Substitutions in a minibinder against a Gemmatimonadota dioxygenase-domain protein

The target is the aromatic-ring-hydroxylating dioxygenase alpha subunit C-terminal domain-containing protein from Gemmatimonadota.

Target sequence: MAKKAKARPQSARGIELTAFRVAETALEIVTGDQGREWMDETPDRFAYRCLPLLIANQAGWDLLCPTKFWIRWDGGVALDSIRFRWEDEPHPAIASHFGSGVLTFTPGYLFRTTKGHNLWARGCPNLPKDGIAPLDGIIETDWAPFSFTMNWKVTRPKHWIRFDEGEPICRIVPIPRHYLENVRPRTRELWDDKLIANQYTTWHESRARFIDDLHAQDEEAVQQGWQRTYIRGQNMRGMRMQDHQTKLRLRDFLSVRK

Starting binder: GFYDQQPYGKVIDVRIGENLFRVIVTKFQKEGDDSEEAIFNISILFASGLHLTPVNPFNVKVTEEEAEELLEEIKKELERILEELARS

Computed backbone of the complex, before any changes:
Amino acid sequence: MAKKAKARPQSARGIELTAFRVAETALEIVTGDQGREWMDETPDRFAYRCLPLLIANQAGWDLLCPTKFWIRWDGGVALDSIRFRWEDEPHPAIASHFGSGVLTFTPGYLFRTTKGHNLWARGCPNLPKDGIAPLDGIIETDWAPFSFTMNWKVTRPKHWIRFDEGEPICRIVPIPRHYLENVRPRTRELWDDKLIANQYTTWHESRARFIDDLHAQDEEAVQQGWQRTYIRGQNMRGMRMQDHQTKLRLRDFLSVRK
Amino acid sequence: GFYDQQPYGKVIDVRIGENLFRVIVTKFQKEGDDSEEAIFNISILFASGLHLTPVNPFNVKVTEEEAEELLEEIKKELERILEELARS
């Protein structure tokens, strides 16, 4: 049944994401974390100067691994070709359901989104894990009556792979249904658009001069250390973009007790 | 100590028409434990056409004989459910 408020823009009404707990073993859900251990390890934490990485790190909510365990896939297709080893008692939400090296997490929720929105279940961005990779799913959570599972495919047989308690194992992101289908992609030559070509050329020349100044040990360039135009949200004429983001302000899941 | 998967593993399919329940059972035992009881993970999956949906997996700590008795009870209940679905 259509809602009375279809006339208003979707952004004006807010987008709902509800996790209905359907199992006592439901996994913890947290807002996506900006930090990564490998980024902390870069010299002077330089990786954190890459704003696109920081924004992507925060874009969604993470389901967390509930306990420490290990798996090893022998390369076979059977369900028991994945062997489990548990430091504590086996967790019921973690199992081999598909065979062929696929590890399955059962989140323990029925998710619901605002009408017209899907839920993208994927791996946590910029968090590489050795020997195993997350498998994506897009679910029509505004109507689908079932809980989804999060699956991982072992890529490195005959090696033990460890999951730690609190490790993100699934990133969820609400997305509008049909958004991608309404995109009109095209390629063009840069110089077919003089405005864009001038913006690009101006930036490129400014970057080349900054790099030359660093090589010449110019006092101002050395003090700055790198070109900061994008992180400040400035175009090449020095104007600040009003809607520029240096972080996301996602809301935590609220526990509604009634 | 650590819990290791044991050589047990059962897959039980209960099918009527296009509807299937698949019951997957995995046995775990703590290292050095010679008890007759073990932890059995029981996962039930429902398939209707091309769609596979988990139905609340759970653990029980029982003997293998008790686990097999429980599995027979589960099988009978799943058969009853599928018979009801077939009748509409």

Every structure and binding outcome described here comes from computational prediction rather than measurement.

1. The first mutant combines Y3K, I24M and F28V, and its predicted binding is far weaker than that of the starting design, which remains the parent (the best design so far). Binder Y3, on strand 1, pairs its backbone with target W86 and rests against W86, D88, E89 and P90. On strand 3, I24 meets target L79 and H97, while F28 covers target F84, W86 and P90. The mutant cannot be placed reliably on the target. Losing the aromatic rings is a plausible cause, but the substitutions cannot be judged separately.

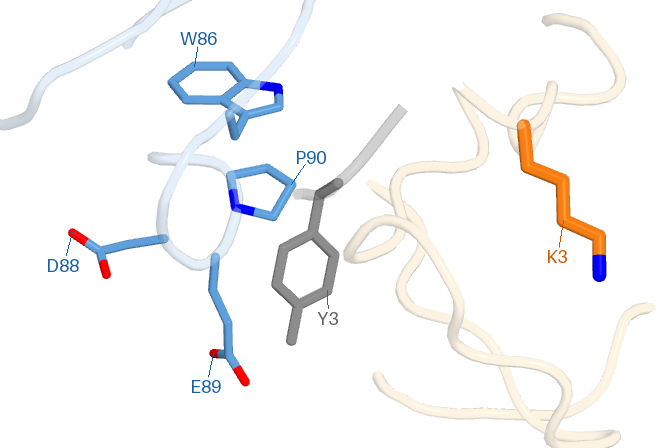
Y3K, overlaid on the parent's pose, with the old side chain in gray, the new one in orange and target W86, D88, E89 and P90 in blue. Dashes in these pictures mark polar contacts in a single prediction; only those that persist from model to model count as bonds in the text.

2. With F2E, D4E and N59L, predicted affinity falls, so the parent stays. The binder's loop residue F2 lies against target W70, R85 and E87, and D4 on strand 1 forms a salt bridge with R85. N59, on strand 5, hydrogen bonds to the backbone of target P90 and touches P92. The mutant's binding position is uncertain. A glutamate near target E87 could be repelled, and a leucine side chain cannot make the asparagine's hydrogen bond.

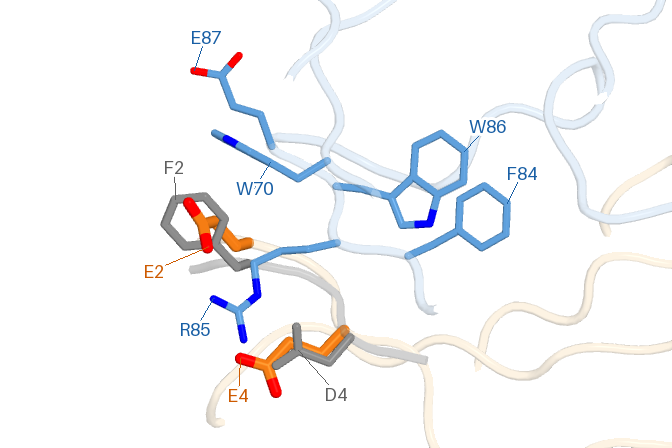
F2E and D4E beside target W70, F84, R85, W86 and E87.

3. N59V alone scores below the parent and is dropped. Again no dependable bound arrangement emerges, this time from a single substitution. Valine is short, branched and nonpolar, so the likely cost is the hydrogen bond from the binder's amide to the backbone of target P90.

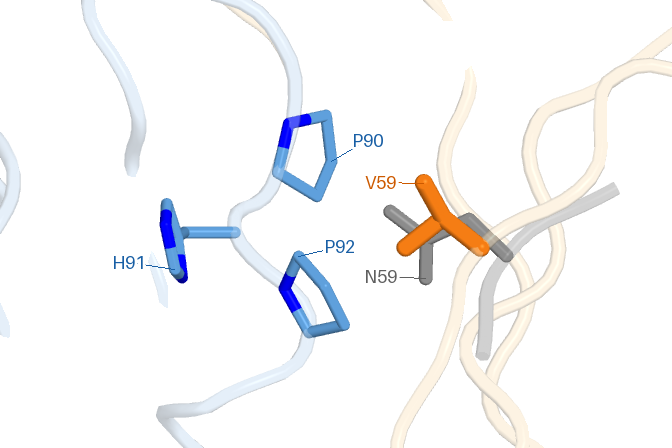
N59V next to target P90, H91 and P92.

4. F2L leaves predicted binding about the same and is not kept. Leucine holds on to target W70 but gives up the ring's contacts with R85 and E87. A hydrophobic side chain against the tryptophan may be enough for this binder loop.

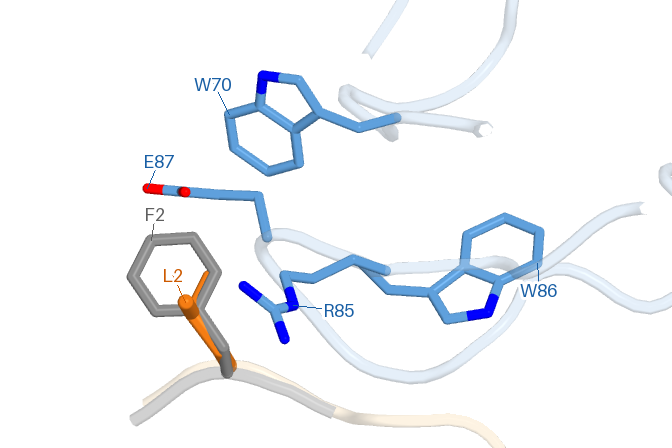
F2L with target W70, R85, W86 and E87.

5. F28Y is a better predicted binder and becomes the parent. Tyrosine sits against target F84, W86 and P90 just as phenylalanine does, keeping a flat ring on an aromatic and proline surface. Elsewhere, binder N56 gains a hydrogen bond to the backbone of target V22. That may reflect a small shift in the fit, but the local contacts do not explain the benefit of the hydroxyl.

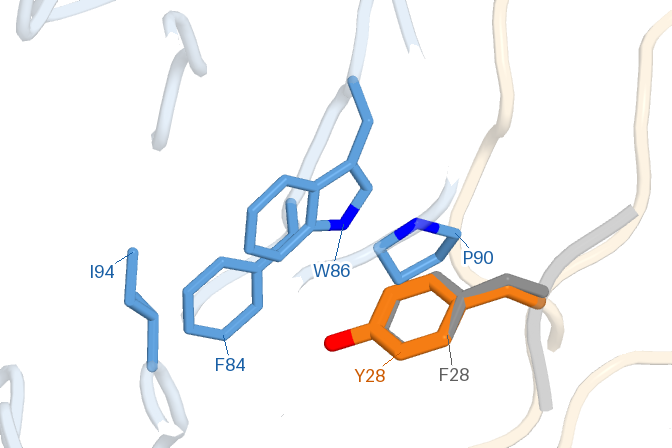
F28Y among target F84, W86, P90 and I94.

6. Y3I, D4P and E31R together score far below the parent and are discarded. The mutant has no trustworthy placement, so the explanation rests on the old contacts. Isoleucine removes the ring that lies along target W86 and the D88 to P90 loop. Proline could distort binder strand 1 where it pairs with the target's strand. Binder D4 and the loop residue E31 both form salt bridges with target R85, and this mutant removes those acids while adding a positive charge nearby.

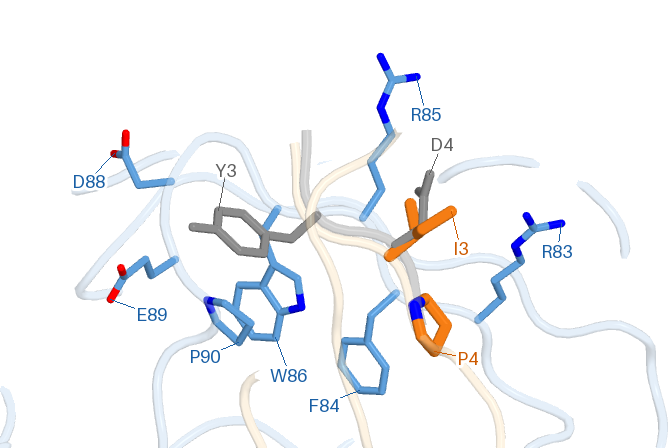
Y3I and D4P along target R83 to W86 and D88 to P90.

7. F2L, now on the parent carrying Y28, scores about level with it and is set aside. As before, leucine keeps target W70 and loses R85 and E87, which supports the idea that binder position 2 does not need a ring.

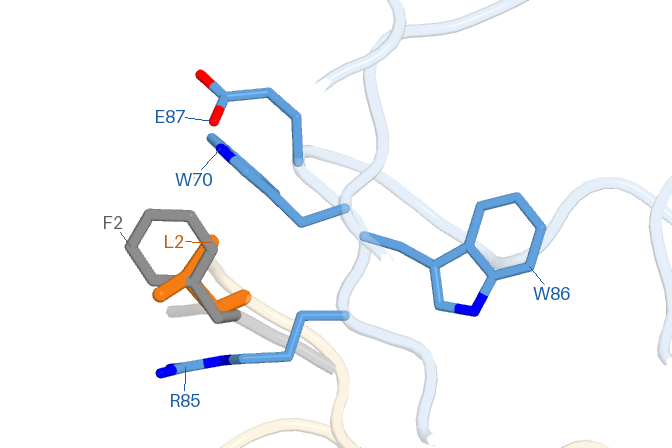
F2L facing target W70, R85, W86 and E87.

8. With D4A, E31Q and P54A, predicted affinity is essentially unchanged, and the parent stands. Binder A4 only grazes target F84 and R85, Q31 has no consistent partner, and F2 also loses contact with R85. On strand 5, P54 meets target S147 and T149, whereas alanine just brushes T149. The salt bridges to R85 thus look dispensable, perhaps because water competes for these charges. Their loss alone probably does not account for mutant 6.

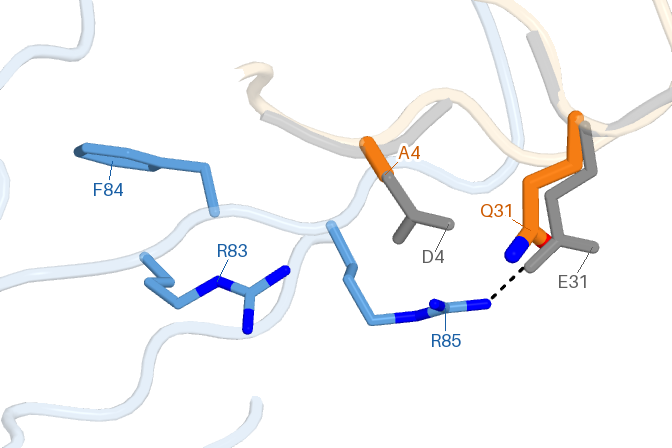
D4A and E31Q near target R83, F84 and R85.

9. F2Y, L45Y and L52F give an equivalent predicted binder, and none is carried forward. Binder Y2 keeps the contacts with target W70, R85 and E87. On strand 4, L45 touches target H97, while Y45 also hydrogen bonds to it and reaches F98 and T149. However, the binder's loop residue 52 loses its hold on target F98. The gains and the loss may cancel, or each may matter little.

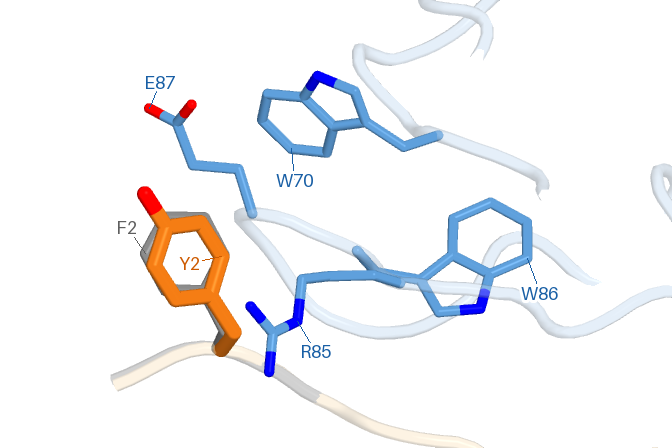
F2Y alongside target W70, R85, W86 and E87.

10. Y3W makes predicted binding stronger and joins the parent. Tryptophan preserves the backbone hydrogen bond with target W86 and touches the same residues, W86, D88, E89 and P90. No new partner explains the gain, though the larger ring may cover this strand end and loop more fully.

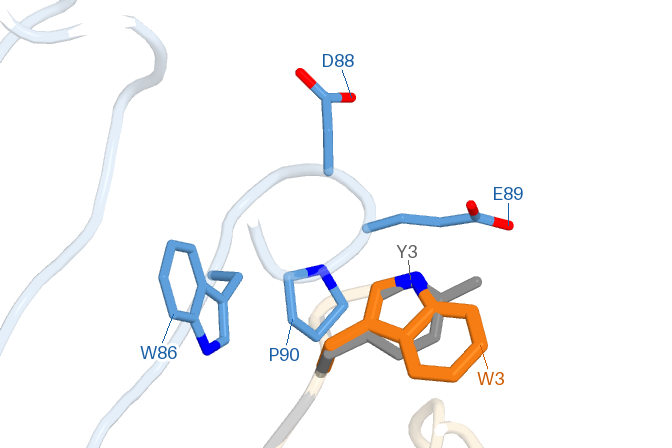
Y3W against target W86, D88, E89 and P90.

11. When G9F and N56Y are introduced, predicted affinity rises, and both are kept. Glycine on binder strand 2 has no lasting target contact, whereas phenylalanine reaches the target loop at L79 and D80. On strand 5, Y56 gives up the hydrogen bond to target V22 and finds no stable replacement. New nonpolar contact with L79 is the likelier source of the gain, although neither substitution is tested alone.

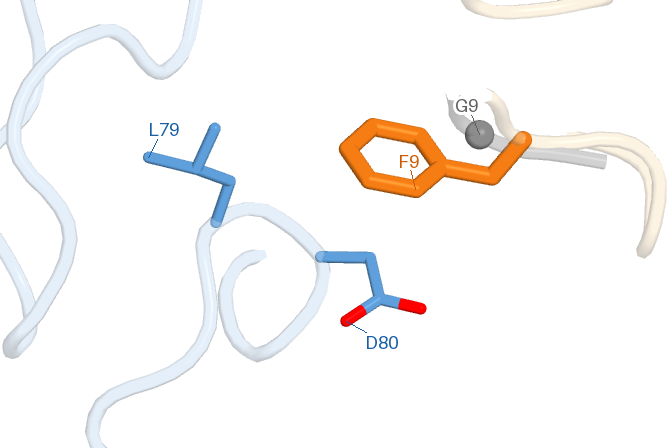
G9F beside target L79 and D80.

12. The mutant with W3Y, Y28F and N59L is a poorer predicted binder, so the parent is retained. The restored rings keep their target partners. Binder L59 touches target P90 and P92 but lacks the hydrogen bond to the P90 backbone. Binder N41 also loses its hydrogen bond to target P92, and binder D4 and P57 lose packing against target R85 and T106, respectively. The result fits a preference for asparagine at 59, but it also undoes two earlier gains.

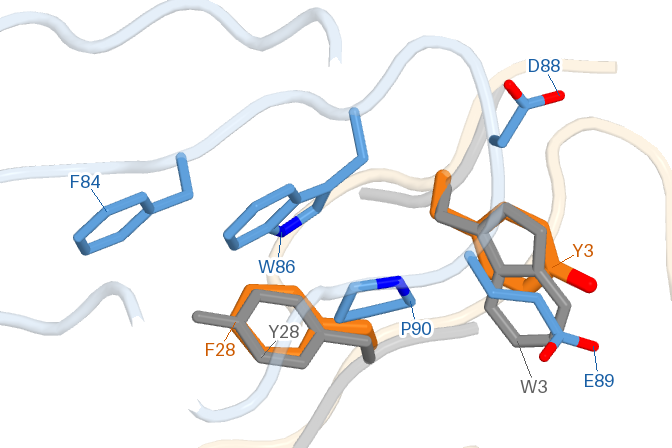
W3Y and Y28F with target F84, W86, D88, E89 and P90.

13. F2L, N41Q and P57L score above the parent, and this mutant replaces it. On binder strand 4, N41 hydrogen bonds to the backbone of target P92, while the longer glutamine bonds to the backbone of H91 and I94. L57, on strand 5, keeps proline's contacts with target P92 and T106, and here L2 retains W70, R85 and E87. Binder D4 gains a salt bridge with target R83, and P54 gains contact with target T106. Since F2L alone is neutral on earlier parents, Q41 or L57 seems the more probable contributor.

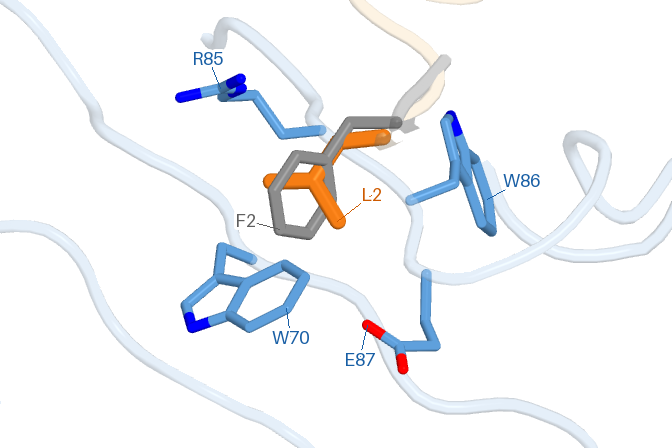
F2L shown with target W70, R85, W86 and E87.

14. L2M and L52M make no appreciable difference to predicted binding, and the parent keeps its leucines. Binder M2 contacts target W70 and R85 but not E87, and either side chain at 52 only skims target F98. Binder H51 picks up target F146, while D4 loses its salt bridge with target R83. Both substituted loop positions appear tolerant of another hydrophobic residue.

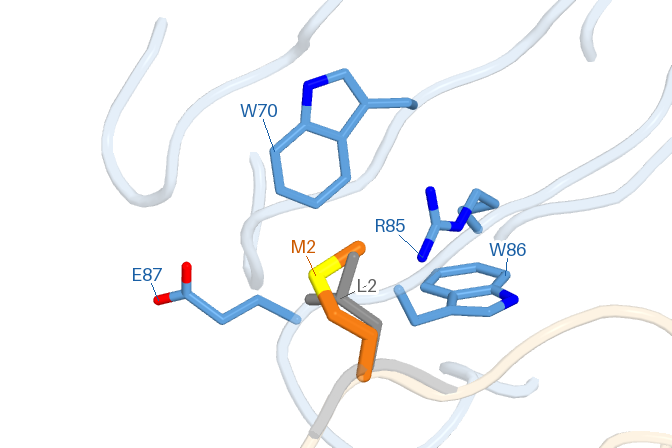
L2M near target W70, R85, W86 and E87.

15. With F9Y, I24V and F58G, predicted binding is weaker, and the parent is unchanged. Binder Y9 still meets target L79 and D80, but the shorter V24 keeps L79 and loses H97. Position 58, on strand 5, hardly touches target P92 in either form, yet neighboring N59 loses its packing against P92. Glycine may loosen that strand and valine may leave a gap, but their effects are not separated.

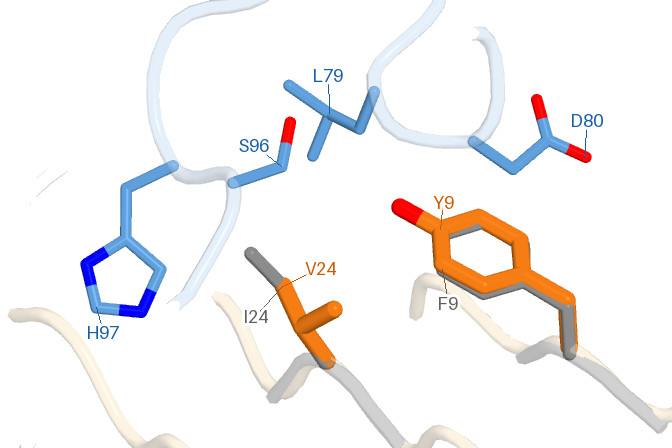
F9Y and I24V with target L79, D80, S96 and H97.

The best design is mutant 13, a far better predicted binder than the start, with a confidently modelled interface. It carries F2L, Y3W, G9F, F28Y, N41Q, N56Y and P57L.

Final binder: GLWDQQPYFKVIDVRIGENLFRVIVTKYQKEGDDSEEAIFQISILFASGLHLTPVYLFNVKVTEEEAEELLEEIKKELERILEELARS

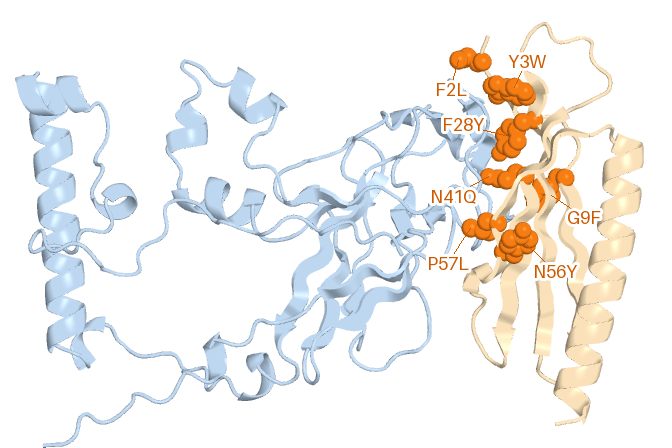
The final complex, with the target in pale blue, the binder in pale orange and the side chains that differ from the start as orange spheres.

For this target, the predictions favor a binder whose first strand pairs, through the backbone of residues 3 and 5, with target W86 and F84. They also favor large aromatics over the target's W86 and P90 surface: tryptophan at binder position 3 and tyrosine at 28 each raise predicted affinity as single substitutions. Along the target loop from P90 to I94, amide side chains that hydrogen bond to the backbone appear preferred. The evidence is clearest for binder N59, while Q41 is supported only in combination. Combined substitutions likewise point to phenylalanine at 9 against target L79, and isoleucine at 24 spanning target L79 and H97.

Binder position 2 accepts several hydrophobic or aromatic side chains against target W70, and the salt bridges to target R85 seem optional. The predictions argue against valine, and probably leucine, at 59. They also disfavor combinations that strip the rings from 3 and 28, put an acid at 2 or arginine at 31, or place proline at 4 or glycine at 58 within the binder's interface strands.